# Fitting a helical minibinder to dihydroneopterin aldolase

How can a small protein cover exposed nonpolar side chains while also satisfying the charges and backbone groups between them? That is the problem posed by this site on bacterial dihydroneopterin aldolase, an enzyme of folate synthesis. Its loops and helices mix aromatic rings with acidic and basic residues, and the binder meets them with two helices in 70 residues.

Target sequence: MDRIFIDELRVEAWVGIYPRERGARQTIELNLEFGVPDAAAQHDDIADTIDYAEVIARIRKELGERHFNLLETLGEFVVAMLTEDFGAPWVKISIAKTGVARGVKRVGVAIERGKLA

Starting binder: SEEERLEELAQVKKMLEDLNGNYEYLEDYYERLIKTSDDPERYEELEETLKEHYEKGKARFEKMIRELEQ

In silico complex, binder last:
């Protein structure tokens, strides 16, 4: 199965349950990897693949408009969007934020869903 | 100070409002996926977890509000 990857996608977002985390936008770093339907390799047709530019635009829109309390909730939403709205048969993501604690560069979640063919 | 307390109170109330709105959006999204997805049980489980986190977060903010109003 062919895979598309989007590395180090940075989005300014509101994430967290502590007042200080809601007082300012945080830089969230996403790393995305997802499969494309096998039919895309059989036809040179954009309708048979996943448009990664639309994926990026949708993520920026949703994270810019919504306040998530937990990175886990944000992560499951992104996975659902990729699998259900974009039709990815397999998805692996990581989502992280920085400046969370002294001595910690970043804290994040990683989620993998679906089947590699 | 009193000014800091009032500012924090207003911020926590806004966070509760945002929590409510996000819960409604995601609950509605997952309800639609339950009806259309090939794996509706996945989204039933996500909705259940979302509700548990929502109730805990709501209780946390409500407690903070009560303490700040004292």
């Amino acid at each position: 199965m062919d895979r598309i990857f989007i590395d180090e996608l940075r989005v300014e977002a509101w994430v967290g349950i502590y007042p200080r985390e809601r007082g300012a936008r945080q830089t969230i770093e996403l790393n995305l990897e997802f499969g494309v339907p096998d039919a895309a390799a059989q036809h040179d047709d954009i309708a048979d693949t996943i448009d990664y530019a639309e994926v990026i635009a949708r993520i920026r829109k949703e994270l810019g408009e919504r306040h998530f309390n937990l990175l886990e909730t944000l992560g499951e939403f992104v996975v659902a969007m990729l699998t259900e709205d974009f039709g990815a048969p397999w998805v692996k993501i990581s989502i992280a934020k920085t400046g969370v604690a002294r001595g910690v560069k970043r804290v994040g979640v990683a989620i993998e869903r679906g089947k590699l063919a | 100070s009193e000014e800091e307390r009032l500012e924090e109170l207003a911020q926590v109330k806004k966070m509760l409002e945002d929590l409510n709105g996000n819960y409604e959006y995601l609950e509605d999204y997952y309800e639609r996926l339950i009806k259309t997805s090939d794996d509706p049980e996945r989204y039933e489980e996500l909705e259940e977890t979302l509700k548990e986190h929502y109730e805990k977060g709501k209780a946390r903010f409500e407690k903070m509000i009560r303490e700040l109003e004292q």

All structures and binding outcomes here are computer predictions, with nothing measured in the laboratory. Each trial mutates the current lead, the best design so far, and is compared with it.

## Trial 1: Arg12 and Lys26

With arginine in place of Val12 and lysine in place of Leu26, predicted binding is greatly reduced. In the starting binder, Val12 grazes target Pro19 and Leu26 rests against target Phe77. The variant cannot be placed reliably, so its contacts are unknown, though a charge beside that nonpolar ring may be costly.

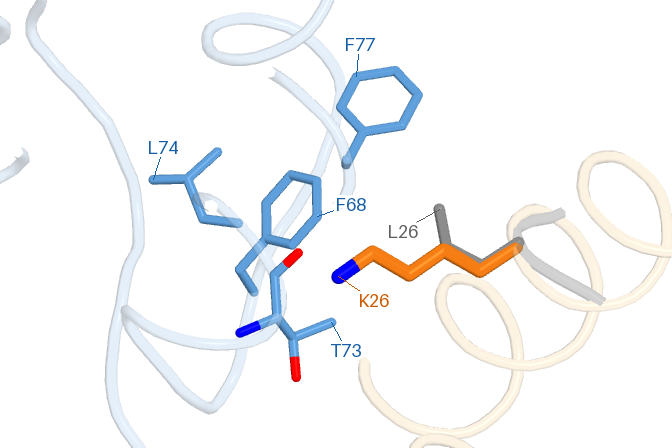
Lysine (orange) in place of binder Leu26 (gray), overlaid on the earlier pose, with target Phe68, Thr73 and Phe77 in blue. Throughout, dashed lines are the polar contacts of just the one model drawn; the discussion ignores those that don't recur across predictions.

## Trial 2: Asp26 and Asp37

Aspartate in place of both Leu26 and Ser37 has a strongly negative predicted effect, leaving no dependable pose. Binder Leu26 covers target Phe77, while binder Ser37 hydrogen-bonds to target Glu84. A carboxylate could suit neither spot, being poor at nonpolar packing and repelled by glutamate. The starting design stays.

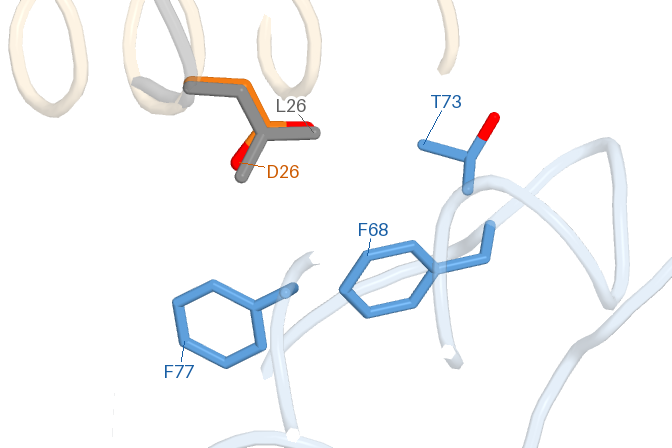
Aspartate in place of binder Leu26, overlaid on the earlier pose near target Phe68, Thr73 and Phe77.

## Trial 3: Asn19 and Asp25

With asparagine in place of Leu19 and aspartate in place of Tyr25, predicted binding is improved. Binder Leu19 only brushes target Asn69, whereas the new amide hydrogen-bonds to it. Binder Tyr25 hydrogen-bonds to target Glu62 and lies against target Arg66 and Phe77; the aspartate instead forms a salt bridge with Arg66.

The binder also shifts. Its Lys14 reaches the backbone of target Glu65, its Glu8 meets target Pro19 and its Met15 meets target Trp14, while its Leu26 and Tyr29 leave target Phe77. Either new polar pairing, or the shift, could explain the gain. Both mutations are carried forward.

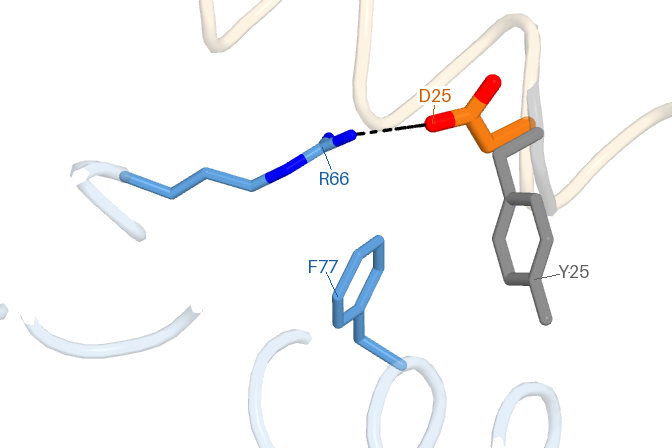
Aspartate in place of binder Tyr25 near target Arg66 and Phe77, with the old binder overlaid on the new pose.

## Trial 4: Asp22 and Phe46

Aspartate in place of Asn22, with phenylalanine in place of Leu46, sharply reduces predicted binding. Binder Asn22 hydrogen-bonds to target Arg66 and the backbone of target His67, and touches target Phe68. Aspartate lacks the amide's hydrogen-bond donor, which may matter here. Binder Leu46 hardly reaches target Arg113, and no trustworthy pose shows what either replacement does.

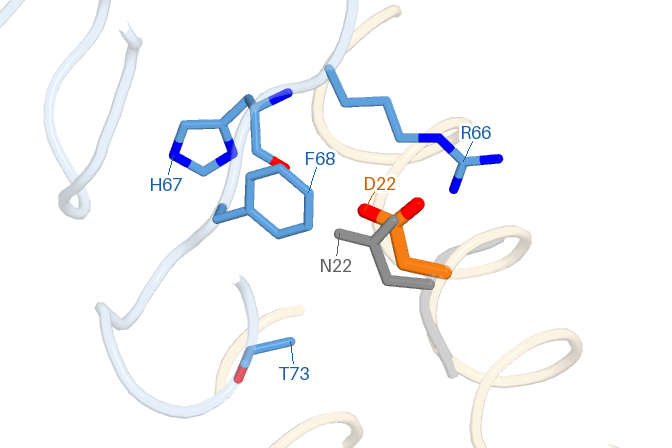
Aspartate in place of binder Asn22, overlaid on the earlier pose near target Arg66, His67 and Phe68.

## Trial 5: Tyr19 and Ser22

For tyrosine in place of Asn19 and serine in place of Asn22, the predicted effect is negative. The binder sits differently, with the tyrosine still bonding to target Asn69 and now leaning on target His67. Serine keeps the bond to the His67 backbone but loses asparagine's hydrogen bond to target Arg66 and contact with target Phe68, perhaps because it is shorter.

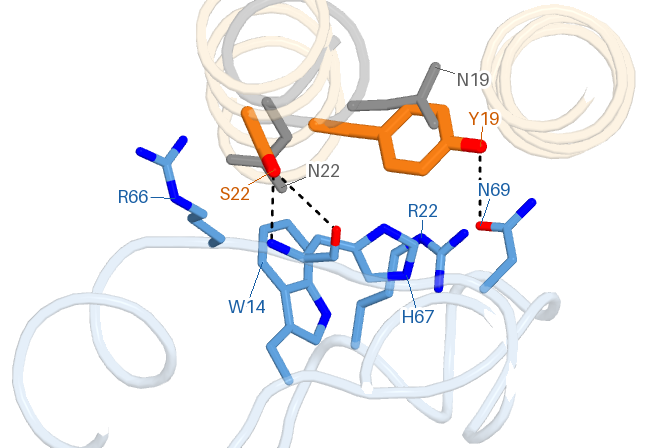
Tyrosine in place of binder Asn19 and serine in place of Asn22 near target Arg66, His67 and Asn69, with the old binder overlaid on the new pose.

## Trial 6: His14 and Gln42

Histidine in place of Lys14 and glutamine in place of Arg42 leave predicted binding much reduced. The binder's lysine bonds to the backbone of target Glu65; histidine merely skims target Arg22. Glutamine removes a like charge near target Arg113 but gives up a backbone bond to target Glu112. Binder Asp38 also loses its salt bridge to target Lys115. These losses apparently outweigh new contacts made by binder Tyr29.

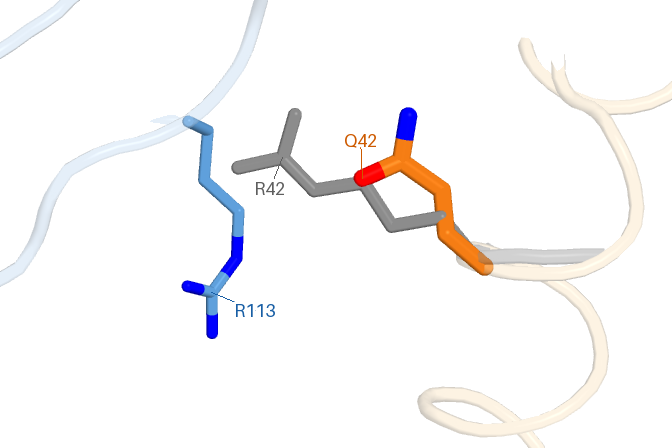
Glutamine in place of binder Arg42 near target Arg113, with the old binder overlaid on the new pose.

## Trial 7: Lys7 and Leu30

The predicted effect of lysine in place of Glu7 and leucine in place of Tyr30 is strongly negative. Binder Glu7 has only a glancing contact with target Glu21, but binder Tyr30 hydrogen-bonds to target Glu76, which a leucine side chain cannot do. Neither replacement holds a steady contact, and the binder shifts, separating its Asp38 from target Lys115. The missing hydroxyl is one plausible cause.

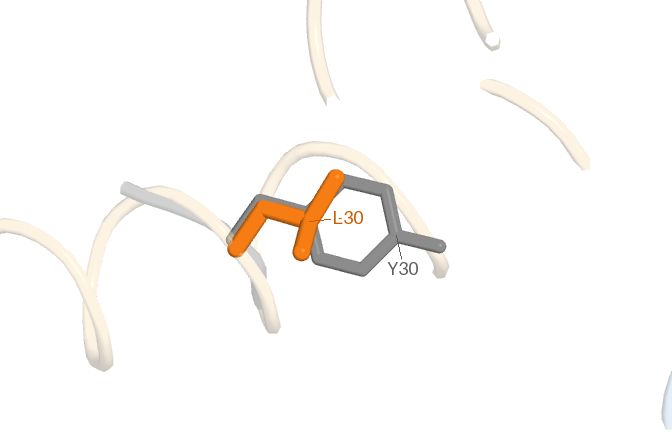
Leucine in place of binder Tyr30, with the old binder overlaid on the new pose.

## Trial 8: Phe29 and Phe32

Putting phenylalanine in place of both Tyr29 and Arg32 greatly reduces predicted binding, and the variant's placement is uncertain. Binder Tyr29 lies against target Ala80 and Glu84 and hydrogen-bonds to target Thr83, while binder Arg32 forms a salt bridge with Glu84. Phenylalanine offers neither hydroxyl nor charge, so this polar patch may be left poorly matched.

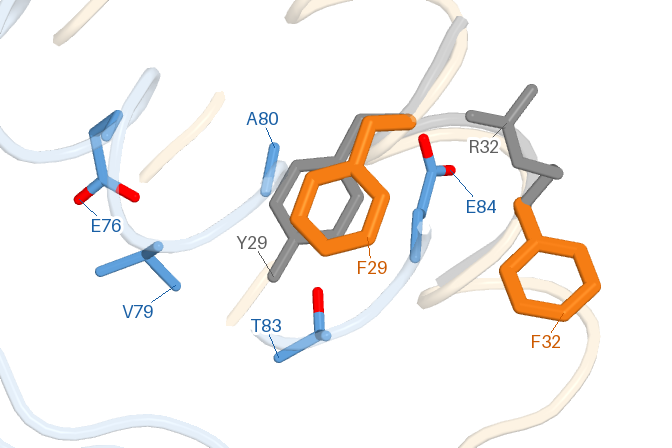
Phenylalanine in place of binder Tyr29 and Arg32, near target Ala80, Thr83 and Glu84.

## Trial 9: Thr12 and Lys15

With threonine in place of Val12 and lysine in place of Met15, predicted binding falls steeply and no reliable pose emerges. Binder Val12 is peripheral, but binder Met15 nestles among target Trp14, Ile17, Tyr18, Pro19 and His67. Burying a charge in those largely nonpolar surroundings seems the likelier problem.

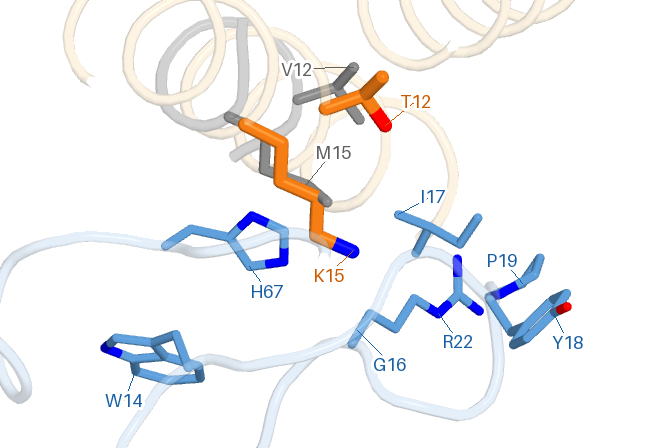
Threonine in place of binder Val12 and lysine in place of Met15, near target Trp14, Ile17, Pro19 and His67.

## Trial 10: Met11 and Phe25

Methionine in place of Gln11, with phenylalanine in place of Asp25, has a positive predicted effect. Binder Gln11 touches target Trp14 and bonds to the backbone of target Arg20; methionine lies against Trp14 and target Pro19. Binder Phe25 exchanges the salt bridge to target Arg66 for packing against target Phe77, Ala80 and Met81.

Each mutation trades a polar bond for nonpolar contact, which probably shields more hydrophobic surface from water. Their shares cannot be separated, and both join the current lead.

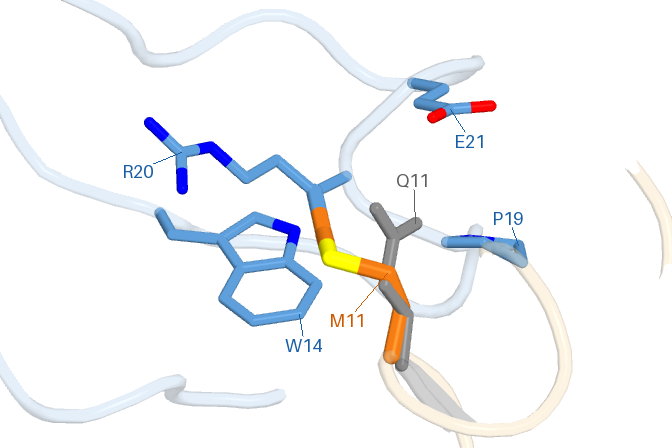
Methionine in place of binder Gln11, near target Trp14, Pro19 and Arg20.

## Trial 11: Leu15 and Asn25

Leucine in place of Met15 and asparagine in place of Phe25 reduce predicted binding severely. Of methionine's target partners, Trp14, Ile17, Pro19 and His67, the branched leucine retains only Pro19. Asparagine leaves the patch around target Phe77 and scarcely meets target Arg66. The binder moves, parting its Met11 from target Trp14, so poorer packing in both regions may contribute.

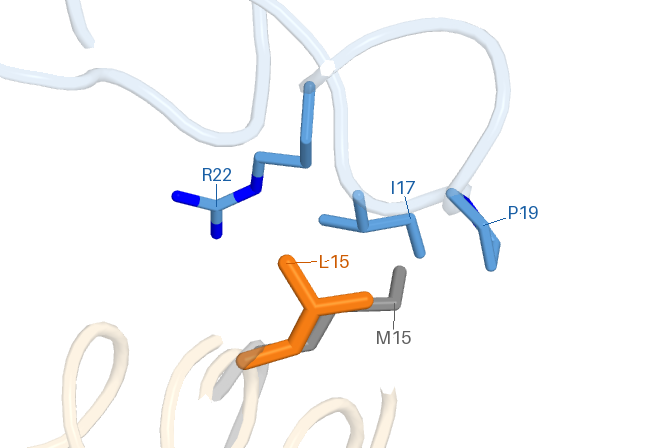
Leucine in place of binder Met15 near target Ile17, Pro19 and Arg22, with the old binder overlaid on the new pose.

## Trial 12: Leu18 and Tyr22

For leucine in place of Asp18 and tyrosine in place of Asn22, the predicted effect is large and negative. Both original binder residues hydrogen-bond to the backbone of target His67 and contact target Arg66. Leucine's side chain cannot make that bond, and tyrosine may be too bulky, though there is no credible pose to check this against.

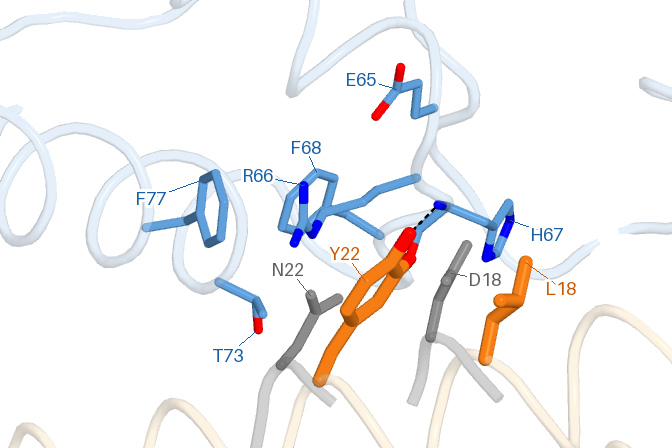
Leucine in place of binder Asp18 and tyrosine in place of Asn22, near target Arg66, His67 and Phe68.

## Trial 13: Tyr19 and Tyr32

With tyrosine in place of both Asn19 and Arg32, predicted binding is heavily reduced and the pose is unresolved. Binder Asn19 bonds to target Asn69, while binder Arg32 both rests against target Glu84 and pairs with its charge. Binder Tyr19 also appears in the milder decline of trial 5, hinting that losing the salt bridge adds to the damage.

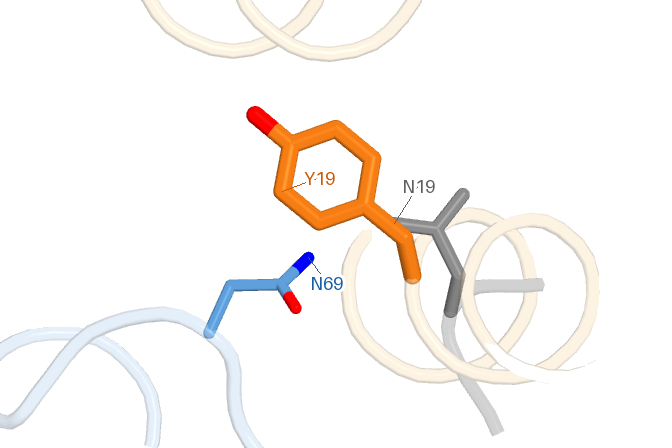
Tyrosine in place of binder Asn19, near target Asn69.

## Trial 14: Arg22 and Gln26

Arginine in place of Asn22 and glutamine in place of Leu26 bring a large drop in predicted binding, with no convincing placement. Binder Asn22 fits against target Arg66, His67 and Phe68, and binder Leu26 now sits against target Glu76. A long, positive side chain could crowd the target loop and repel its Arg66.

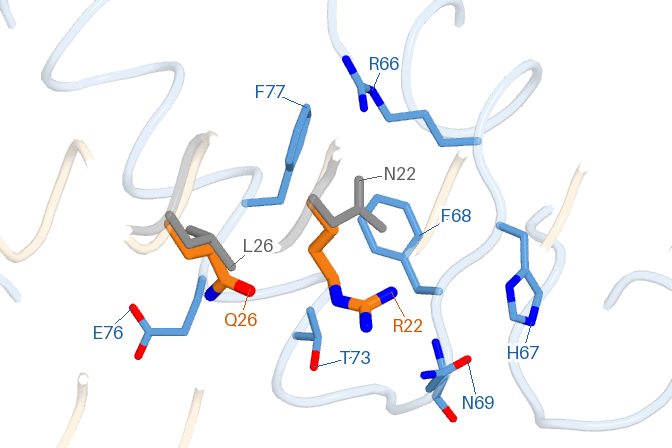
Arginine in place of binder Asn22 and glutamine in place of Leu26, overlaid on the earlier pose near target Arg66, His67 and Glu76.

## Trial 15: Ala29 and Phe60

Alanine in place of Tyr29 and phenylalanine in place of Arg60 improve predicted binding. The tyrosine lies across target Ala80, Thr83 and Glu84, whereas alanine just grazes Ala80 and Glu84. Binder Leu33 takes over packing against that glutamate from binder Arg32, which keeps its salt bridge.

At binder position 60, old and new side chains both touch target Ile17, but an uncharged ring may suit it better. The contacts do not settle which mutation helps, and both are kept.

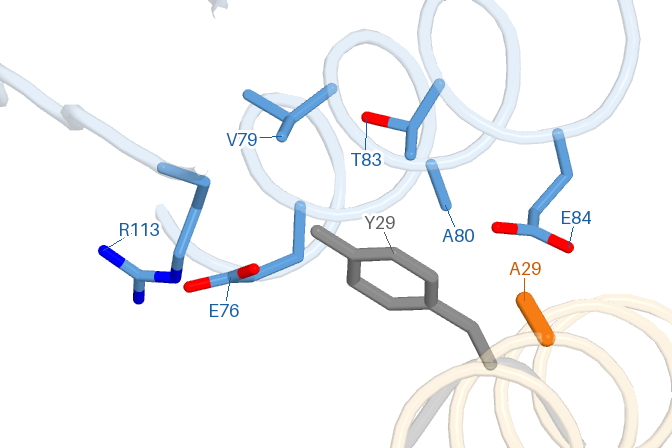
Alanine in place of binder Tyr29, near target Ala80, Thr83 and Glu84.

## Trial 16: Lys17 and Arg61

With lysine in place of Glu17 and arginine in place of Phe61, predicted binding is greatly reduced. Binder Glu17 has no lasting target contact, while binder Phe61 lies against target Ile17 and Asn69. The variant lacks a reliable pose, leaving it unclear whether lost packing or added positive charge is responsible.

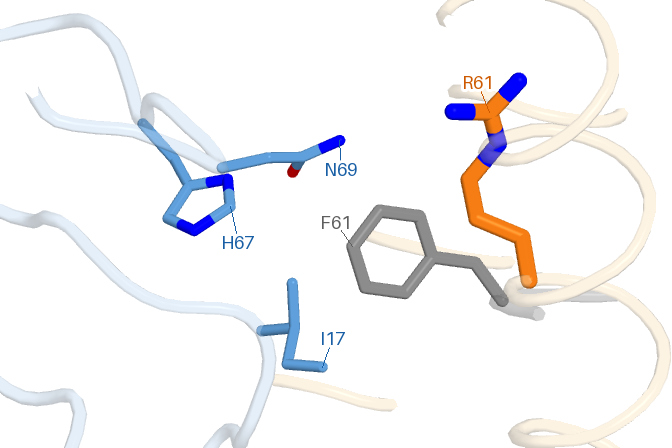
Arginine in place of binder Phe61, overlaid on the earlier pose near target Ile17, His67 and Asn69.

## Trial 17: Arg33 and Arg61

Arginine in place of both Leu33 and Phe61 leaves predicted binding essentially unchanged. Binder Arg33 replaces packing against target Glu84 with a salt bridge, and bonds to the backbone of target Thr83. Binder Arg61 still touches target Ile17 and hydrogen-bonds to its backbone and to target Asn69.

The cost of stripping water from these charges, plus lost contact between binder Met11 and target Trp14, may offset the gains. Arginine evidently can fit at binder position 61, so it cannot simply be blamed for trial 16. The current lead stays.

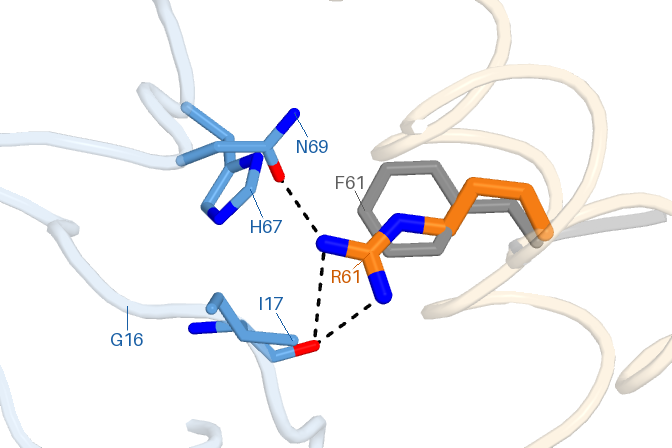
Arginine in place of binder Phe61, near target Gly16, Ile17, His67 and Asn69.

## The final design

The best design comes from trial 15 and carries Met11, Asn19, Phe25, Ala29 and Phe60. Its predicted binding is greatly improved over the start, and its interface is modelled with confidence.

Final binder: SEEERLEELAMVKKMLEDNNGNYEFLEDAYERLIKTSDDPERYEELEETLKEHYEKGKAFFEKMIRELEQ

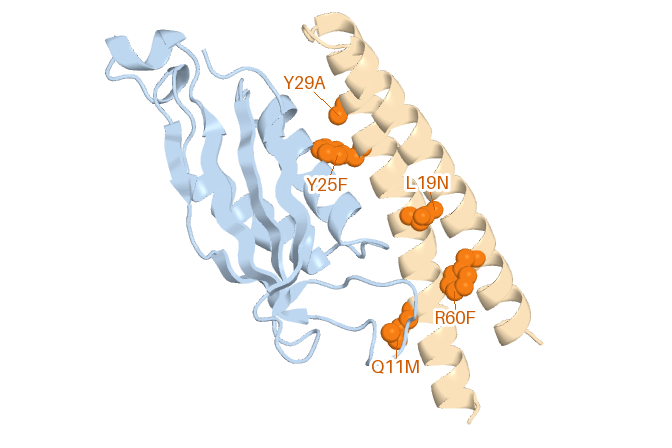
The final complex, with the target pale blue, the binder pale orange and side chains that differ from the start as orange spheres.

## What this target wants

The predictions favor nonpolar packing on either side of a polar center, although paired mutations make each position's role an inference. Flexible binder Met11 and Met15 cover target Trp14, and aromatic binder Phe25 covers target Phe77, Ala80 and Met81. Binder Phe60 and Phe61 meet target Ile17.

In the center, compact hydrogen-bonding side chains are favored: binder Asp18, Asn19 and Asn22 engage the target loop from Arg66 to Asn69. Around it, binder Lys14 bonds to the backbone of target Glu65, and binder Tyr30, Arg32 and Asp38 pair with target Glu76, Glu84 and Lys115, respectively. Binder position 29 can be small.

The predictions disfavor variants that replace binder Met15 or Asn22, put polar or charged residues at Leu26, or remove the polar groups of Lys14, Tyr30 or Arg32. Extra hydrogen bonds and salt bridges do not by themselves guarantee better predicted binding.